Reshaping a nanobody against Acinetobacter TusB

A phenylalanine lay on a strand of the target, with charged loops nearby and a helix alongside. It marked the site approached by a nanobody modelled against TusB, a sulfurtransferase complex subunit from Acinetobacter. All structures and binding effects described here were computed, not measured.

The target: MSTLFLIQSDFAATPHILNKLQSLYMQDDFIILMGEAVQFITDAFLQTLNKIYLLETDCDTLMNLDIKNIEIIQYQDFAKLCIQHTRCISLK

The starting nanobody: QVQLVESGGGLVQAGDSLRLSCAASGRTIKLYDMGWFRQALGKEREFVAVIEGVTGSTYYTDSVKGRFTISRDNAKNTVYLQMNSLKPEDTAVYYCARERRGTRFYYDSEEGYDYWGQGTQVTVSS

A model of the two together, with the target as the first chain:
């Protein structure tokens, strides 16, 4: 069973939270990067993954970045991800 | 582990339609991107179509756009490829595949997928 990780940490905490995520992450897991944590999309670990989900409302500051392993989602997609996972972990 | 089984292949004439099915068992394919690839005799396996698991967005190789439609039925844990206006050039073994999570690859690359079916033969005569 896959885990859905919600990365909701503020800017100062996010480096530590991403280290924690790396220790918990398994191949089939899903990641949504939210709020201020979105500023860390270029993190080395995150860039090894096939896909990271970002809410459309969080992506204004990323408009000109050429990052290919992100998928921009709407709130309905976010809800689908949350409903379809029995294990959701918020890291903040 | 997920097991993928393709069906629906066969011999048809140019201009005919055919619908392929890919039934998954062992694990759900819900939320995972699912793709179709094909391999003609003597050629490398090539990307045909993908459907994204979360958004439902679809992408196709240029040679099949407008003729092929990928879809999914999550309740049946099944992916479909509707192939219309078939041409002899579409003759191939067709494979379905589930996206590889946790390793960065593009959706049109075989390396982006870690579970594959055994394939179903589609033969289009002129």
């Amino acid at each position: 069973m896959s885990t859905l990780f919600l990365i909701q940490s503020d800017f100062a905490a996010t480096p530590h939270i991403l280290n924690k995520l790396q220790s918990l992450y398994m191949q089939d897991d899903f990641i949504i990067l939210m709020g201020e944590a979105v500023q860390f999309i270029t993190d080395a670990f995150l860039q090894t993954l096939n896909k990271i989900y970002l809410l459309e409302t969080d992506c204004d500051t990323l408009m000109n970045l050429d990052i290919k392993n992100i998928e921009i989602i709407q709130y309905q997609d976010f809800a689908k991800l949350c409903i379809q996972h029995t294990r959701c972990i918020s890291l903040k | 582990q997920v097991q993928l089984v393709e069906s629906g292949g066969g011999l048809v004439q140019a201009g005919d339609s055919l619908r392929l099915s890919c039934a998954a068992s062992g694990r759900t394919i819900k939320l995972y991107d699912m793709g179709w690839f094909r391999q003609a005799l003597g050629k490398e396996r090539e990307f045909v179509a993908v459907i994204e698991g979360v958004t439902g967005s679809t992408y196709y190789t240029d040679s099949v756009k407008g003729r092929f439609t990928i879809s999914r039925d999550n309740a049946k844990n099944t992916v479909y490829l509707q192939m219309n206006s078939l041409k002899p050039e579409d003759t191939a073994v067709y494979y379905c595949a589930r996206e590889r999570r946790g390793t960065r690859f593009y959706y049109d690359s075989e390396e982006g997928y870690d579970y594959w079916g055994q394939g179903t033969q589609v033969t289009v005569s002129s």

Numbering is sequential along each chain and follows no antibody scheme. The nanobody's CDR1 loop initially covered the target's F30 and the helix bearing L81 and Q84. CDR2 met the strands carrying Y53 and E71, and CDR3 ran along the loops around D28 and N50. Each design added one mutation to the best design so far and was compared with it.

1. Changing T to N at position 103, in CDR3, left the prediction about level. Both small polar side chains only brushed the target's T48, L49 and N50, so little was there to gain or lose. The binder's E99 gave up a hydrogen bond to the target's N50 at no evident cost. The starting design stayed in place.

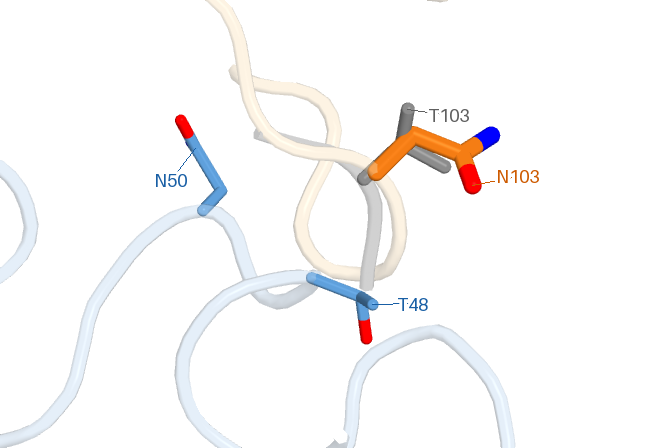
T to N at position 103 beside the target's T48 and N50, with the old side chain gray, the new one orange and target residues blue. Each close-up shows one of several predicted models, with close polar atoms joined by dashes; the text follows the consensus of the predictions, so the two can differ.

2. With L to V at position 31, in CDR1, the design came out ahead in the prediction. Valine rested against the same target residues as leucine: F30, K80, L81 and Q84. Nearby, the binder's Y32 shifted its hydrogen bond from the backbone of the target's D28 to the side chain. A more compact hydrophobic residue may have let the loop settle better. V31 was carried forward.

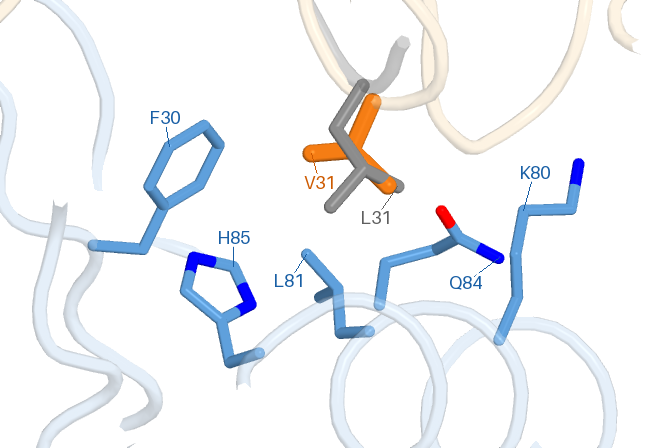
L to V at position 31, with the target's F30, K80, L81 and Q84.

3. V to T at position 54, in CDR2, was predicted to be harmful. Threonine kept valine's contacts with the target's Y53, D77, K80 and L81, and even added a hydrogen bond to Y53. The two side chains have nearly the same shape, so the likely cost was placing a hydroxyl in a partly greasy spot, where it had to shed water. Valine stayed.

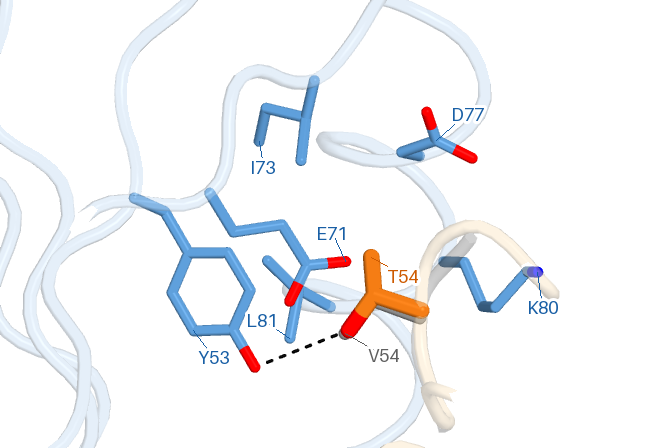
V to T at position 54, with the target's Y53, D77, K80 and L81.

4. The design with G to D at position 102, in CDR3, scored about the same as the best design so far. Glycine's backbone hydrogen bond to the target's N50 gave way to aspartate leaning on Q27, while the binder's R101 formed backbone bonds with the target's Y25 and N50. The loop seemed to trade one set of contacts for a comparable one, and the mutation was not kept.

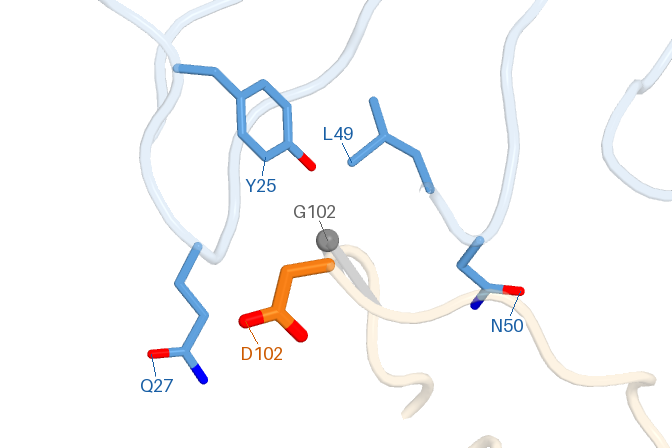
G to D at position 102, with the target's Y25, Q27 and N50.

5. Y to I at position 32, in CDR1, was predicted to be harmless, though no help either. Tyrosine had touched the target's F30 and D28 and hydrogen-bonded to the latter, whereas isoleucine touched only F30. This suggested that tyrosine's neutral bond to the acid was worth little overall. Y32 remained.

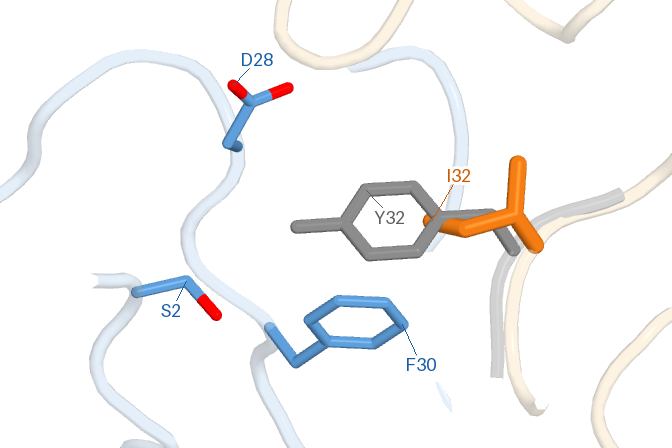
Y to I at position 32, with the target's S2, D28 and F30.

6. T to L at position 103 came out behind in the prediction. Threonine had grazed the target's Q27, T48, L49 and N50, and leucine grazed just T48 and N50. Such faint contacts explained little. Since asparagine had been tolerated, perhaps a larger, greasy side chain was ill suited to this mostly polar edge. It was dropped.

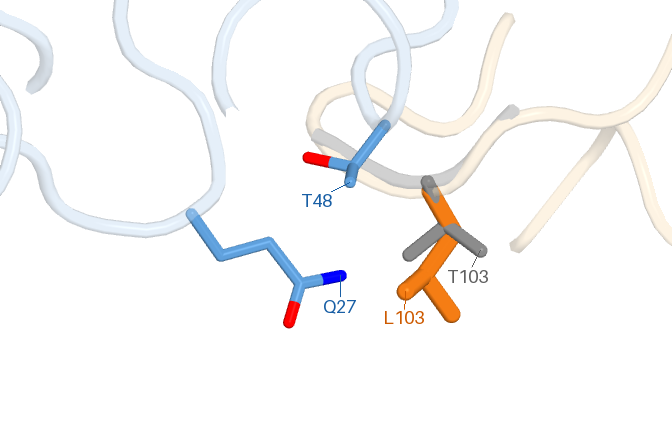
T to L at position 103, with the target's Q27 and T48.

7. Next came Y to R at position 32, which scored above the best design so far. Arginine still lay against the target's F30 but replaced tyrosine's hydrogen bond to D28 with a salt bridge. Its hydrocarbon stem could cover the ring while its charged tip met the acid, a plausible advantage over both tyrosine and isoleucine. The binder's R101 also gained a backbone bond to the target's D28. R32 joined V31.

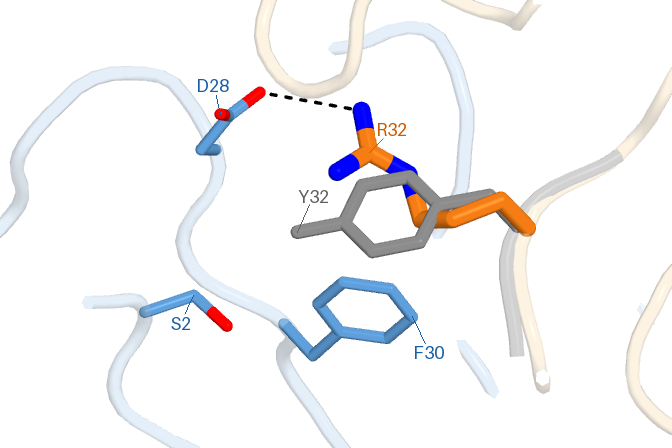
Y to R at position 32, with the target's S2, D28 and F30.

8. R to L at position 101, in CDR3, fell far behind in the prediction. Arginine had stretched across the target's D28, F30, K51 and Y53, hydrogen-bonding to Y53 and, through its backbone, to D28. With leucine, the complex could not be modelled reliably. Arginine's reach and polar tip probably anchored the loop, despite the nearby positive charge of K51. R101 stayed.

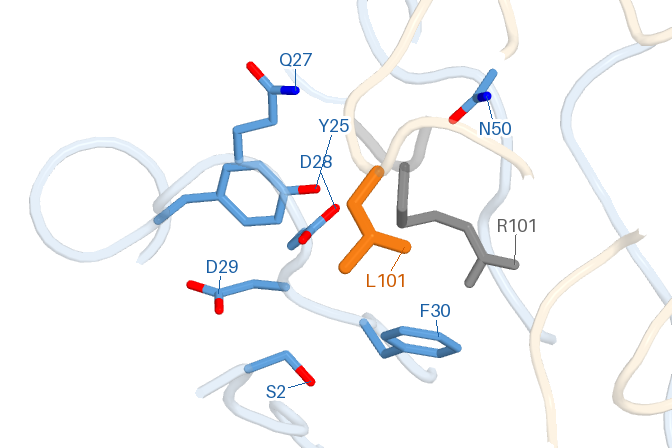
R to L at position 101, with the variant laid onto the earlier design's pose near the target's D28, F30 and N50.

9. D to E at position 33, in CDR1, was predicted to be helpful. Both acids formed a salt bridge with the target's K51, but aspartate also sat close to the target's negative E71, and glutamate did not. The extra carbon apparently preserved the attraction while easing the repulsion. The binder's E52 also gained packing and a hydrogen bond with the target's Y53. E33 was carried forward.

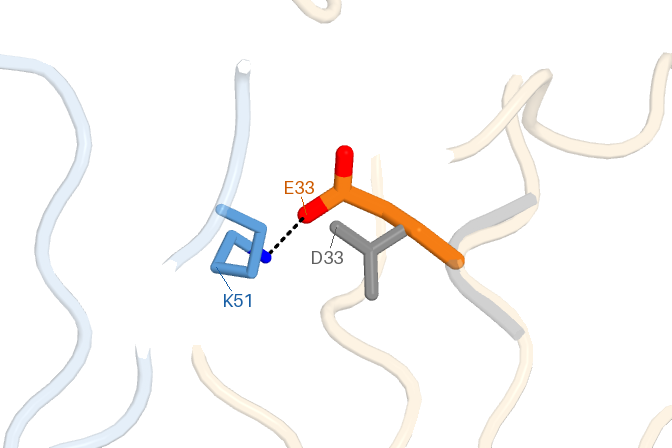
D to E at position 33, with the target's K51.

10. The design carrying E to Q at position 52, in CDR2, scored below the best design so far. Going neutral removed a repulsion with the target's E71, but it reduced a salt bridge with K51 to a hydrogen bond and forfeited the contacts with Y53. The binder's E33 also ended up near the target's E71. The charge evidently earned more than it cost, and E52 was retained.

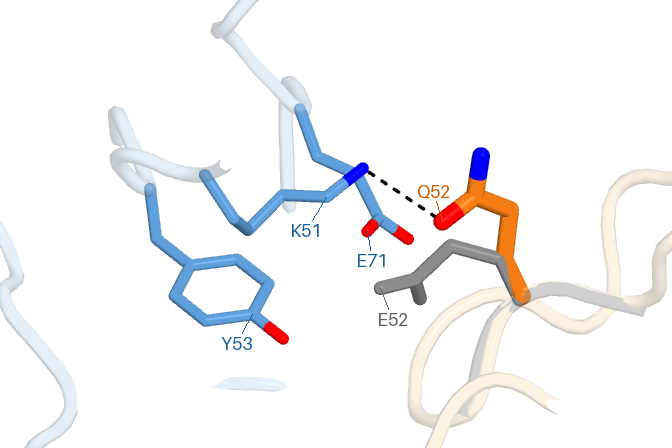
E to Q at position 52, with the target's K51, Y53 and E71.

11. Y to R at position 106, in CDR3, came out behind in the prediction. The tyrosine had lain against the target's N50, K68 and N69, while arginine made only a hydrogen bond to the backbone of K68. A broad ring probably covered these loops better than a flexible, charged chain. Y106 stayed.

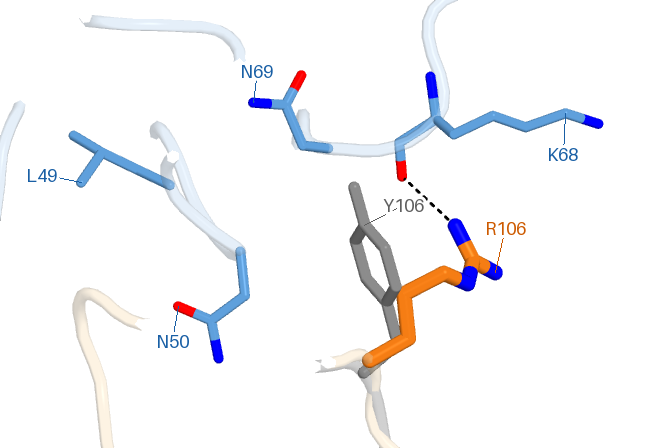
Y to R at position 106, with the target's N50, K68 and N69.

12. R to S at position 104, in CDR3, was predicted to be very harmful. By this stage arginine hardly reached the target's T48, and serine actually formed a backbone hydrogen bond with it. The binder's E52 lost its packing against the target's Y53, but the contacts did not account for so large a drop. Arginine was kept.

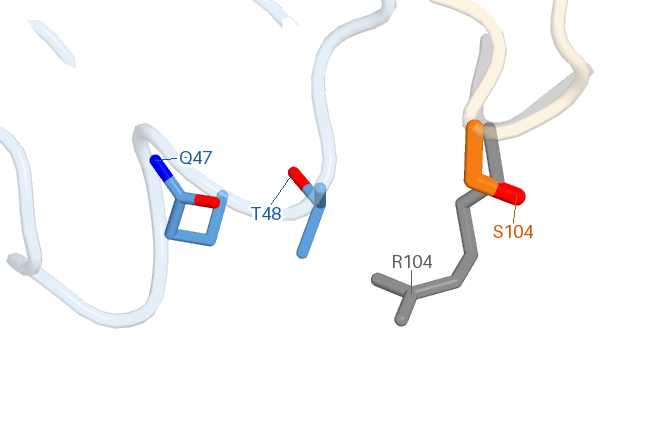
R to S at position 104, with the target's Q47 and T48.

13. With V to Y at position 31, the design scored far below the best design so far. Tyrosine still touched the target's F30 and Q84 but lost L81. Its neighbours suffered too: the binder's K30 left the target's Q84, and R32 left F30. The bulky ring likely pushed CDR1 out of place, consistent with valine's earlier advantage over leucine. V31 remained.

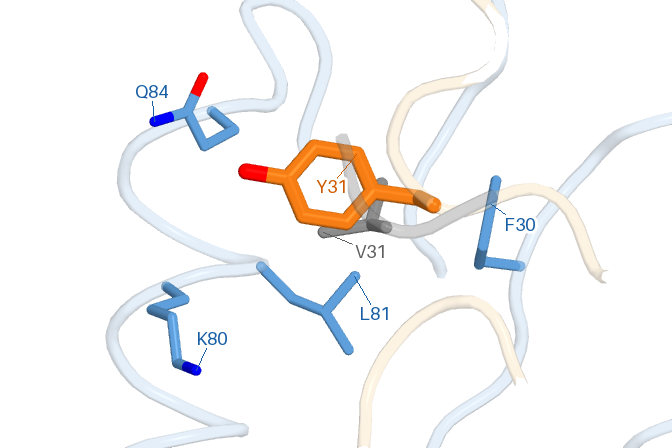
V to Y at position 31, with the target's F30, L81 and Q84.

14. R to Y at position 98, at the base of CDR3, came out far behind in the prediction. Arginine had formed a salt bridge with the target's D28, alongside the one from the binder's R32. Tyrosine gave no dependable model of the complex. The lost charge pair was a likely cause, though a disturbed loop base could have contributed. R98 stayed.

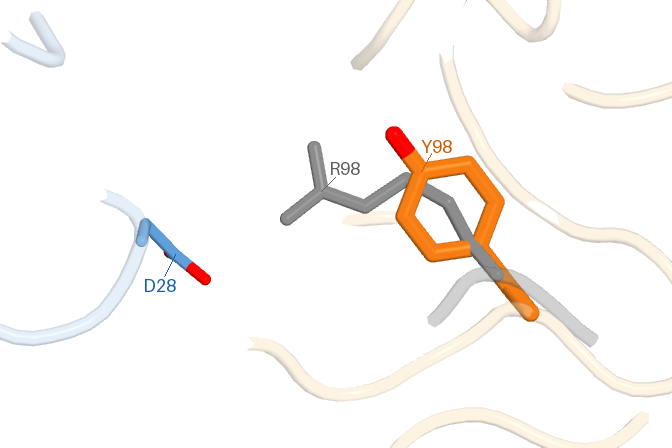
R to Y at position 98, with the target's D28.

15. R to F at position 32 was predicted to be harmful. Phenylalanine lay against the target's D28 and F30 but could supply neither arginine's salt bridge to D28 nor its hydrogen bond to S2. Some CDR3 contacts shifted as well. Arginine had now outscored both aromatic residues, which pointed to charge as its advantage, and it was retained.

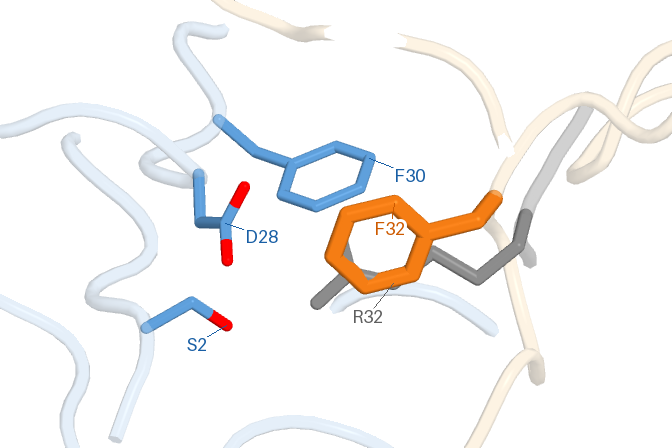
R to F at position 32, with the target's S2, D28 and F30.

16. The design with E to I at position 99, in CDR3, scored far below the best design so far. Glutamate had only skimmed the target's F30, yet isoleucine left the binder without a trustworthy placement. The interface contacts offered no explanation. The acid may have helped organize its arginine-rich loop, and it stayed.

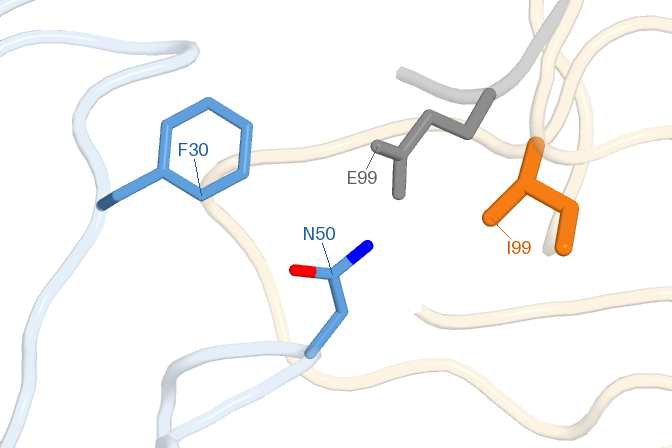
E to I at position 99, with the target's F30 and N50.

17. V to A at position 54 was predicted to be very harmful. Alanine kept the backbone hydrogen bond to the target's K80 and still touched Y53 and L81, but no longer reached D77. In CDR3, R101 lost its packing against the target's Y53, and F105 its backbone bond to N50. Together with the threonine result, this suggested a need for both valine's bulk and its nonpolar surface. Valine was kept.

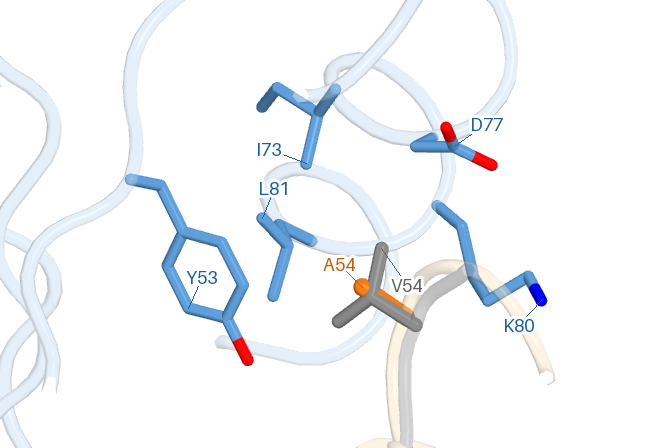
V to A at position 54, with the target's Y53, D77, K80 and L81.

The best design overall carried three neighbouring CDR1 mutations: L to V at position 31, Y to R at position 32 and D to E at position 33. It came out far ahead of the start in the prediction, with a confidently modelled interface.

Its sequence: QVQLVESGGGLVQAGDSLRLSCAASGRTIKVREMGWFRQALGKEREFVAVIEGVTGSTYYTDSVKGRFTISRDNAKNTVYLQMNSLKPEDTAVYYCARERRGTRFYYDSEEGYDYWGQGTQVTVSS

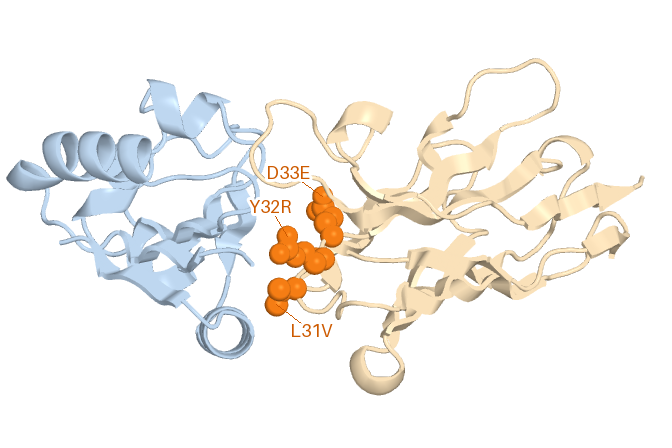
The whole final complex, with the target pale blue, the binder pale orange and the side chains that differ from the start as orange spheres.

For this target, the predictions favored compact, branched hydrophobic residues at binder positions 31 and 54. Valine suited both, one against the target's F30, L81 and Q84 and the other against Y53, D77 and L81. More bulk at 31 was disfavored, as was a smaller or more polar residue at 54.

Around these, the predictions favored matched charges: binder arginines at 32 and 98 for the target's D28, and binder glutamates at 33 and 52 for its K51, with position 33 kept clear of the target's E71. In CDR3, they preferred the long arginine at 101 across the target's F30 and Y53, and the tyrosine ring at 106 against N50, K68 and N69. Positions 102 and 103 tolerated the small polar substitutions tried, though leucine at 103 fared worse.

The things to avoid, by these predictions, were trading a salt bridge or well-seated packing for a neutral hydrogen bond, and assuming that a residue with little target contact was free to change. The binder's E99 and R104 hardly met the target, yet the replacement tried for each carried a large predicted cost.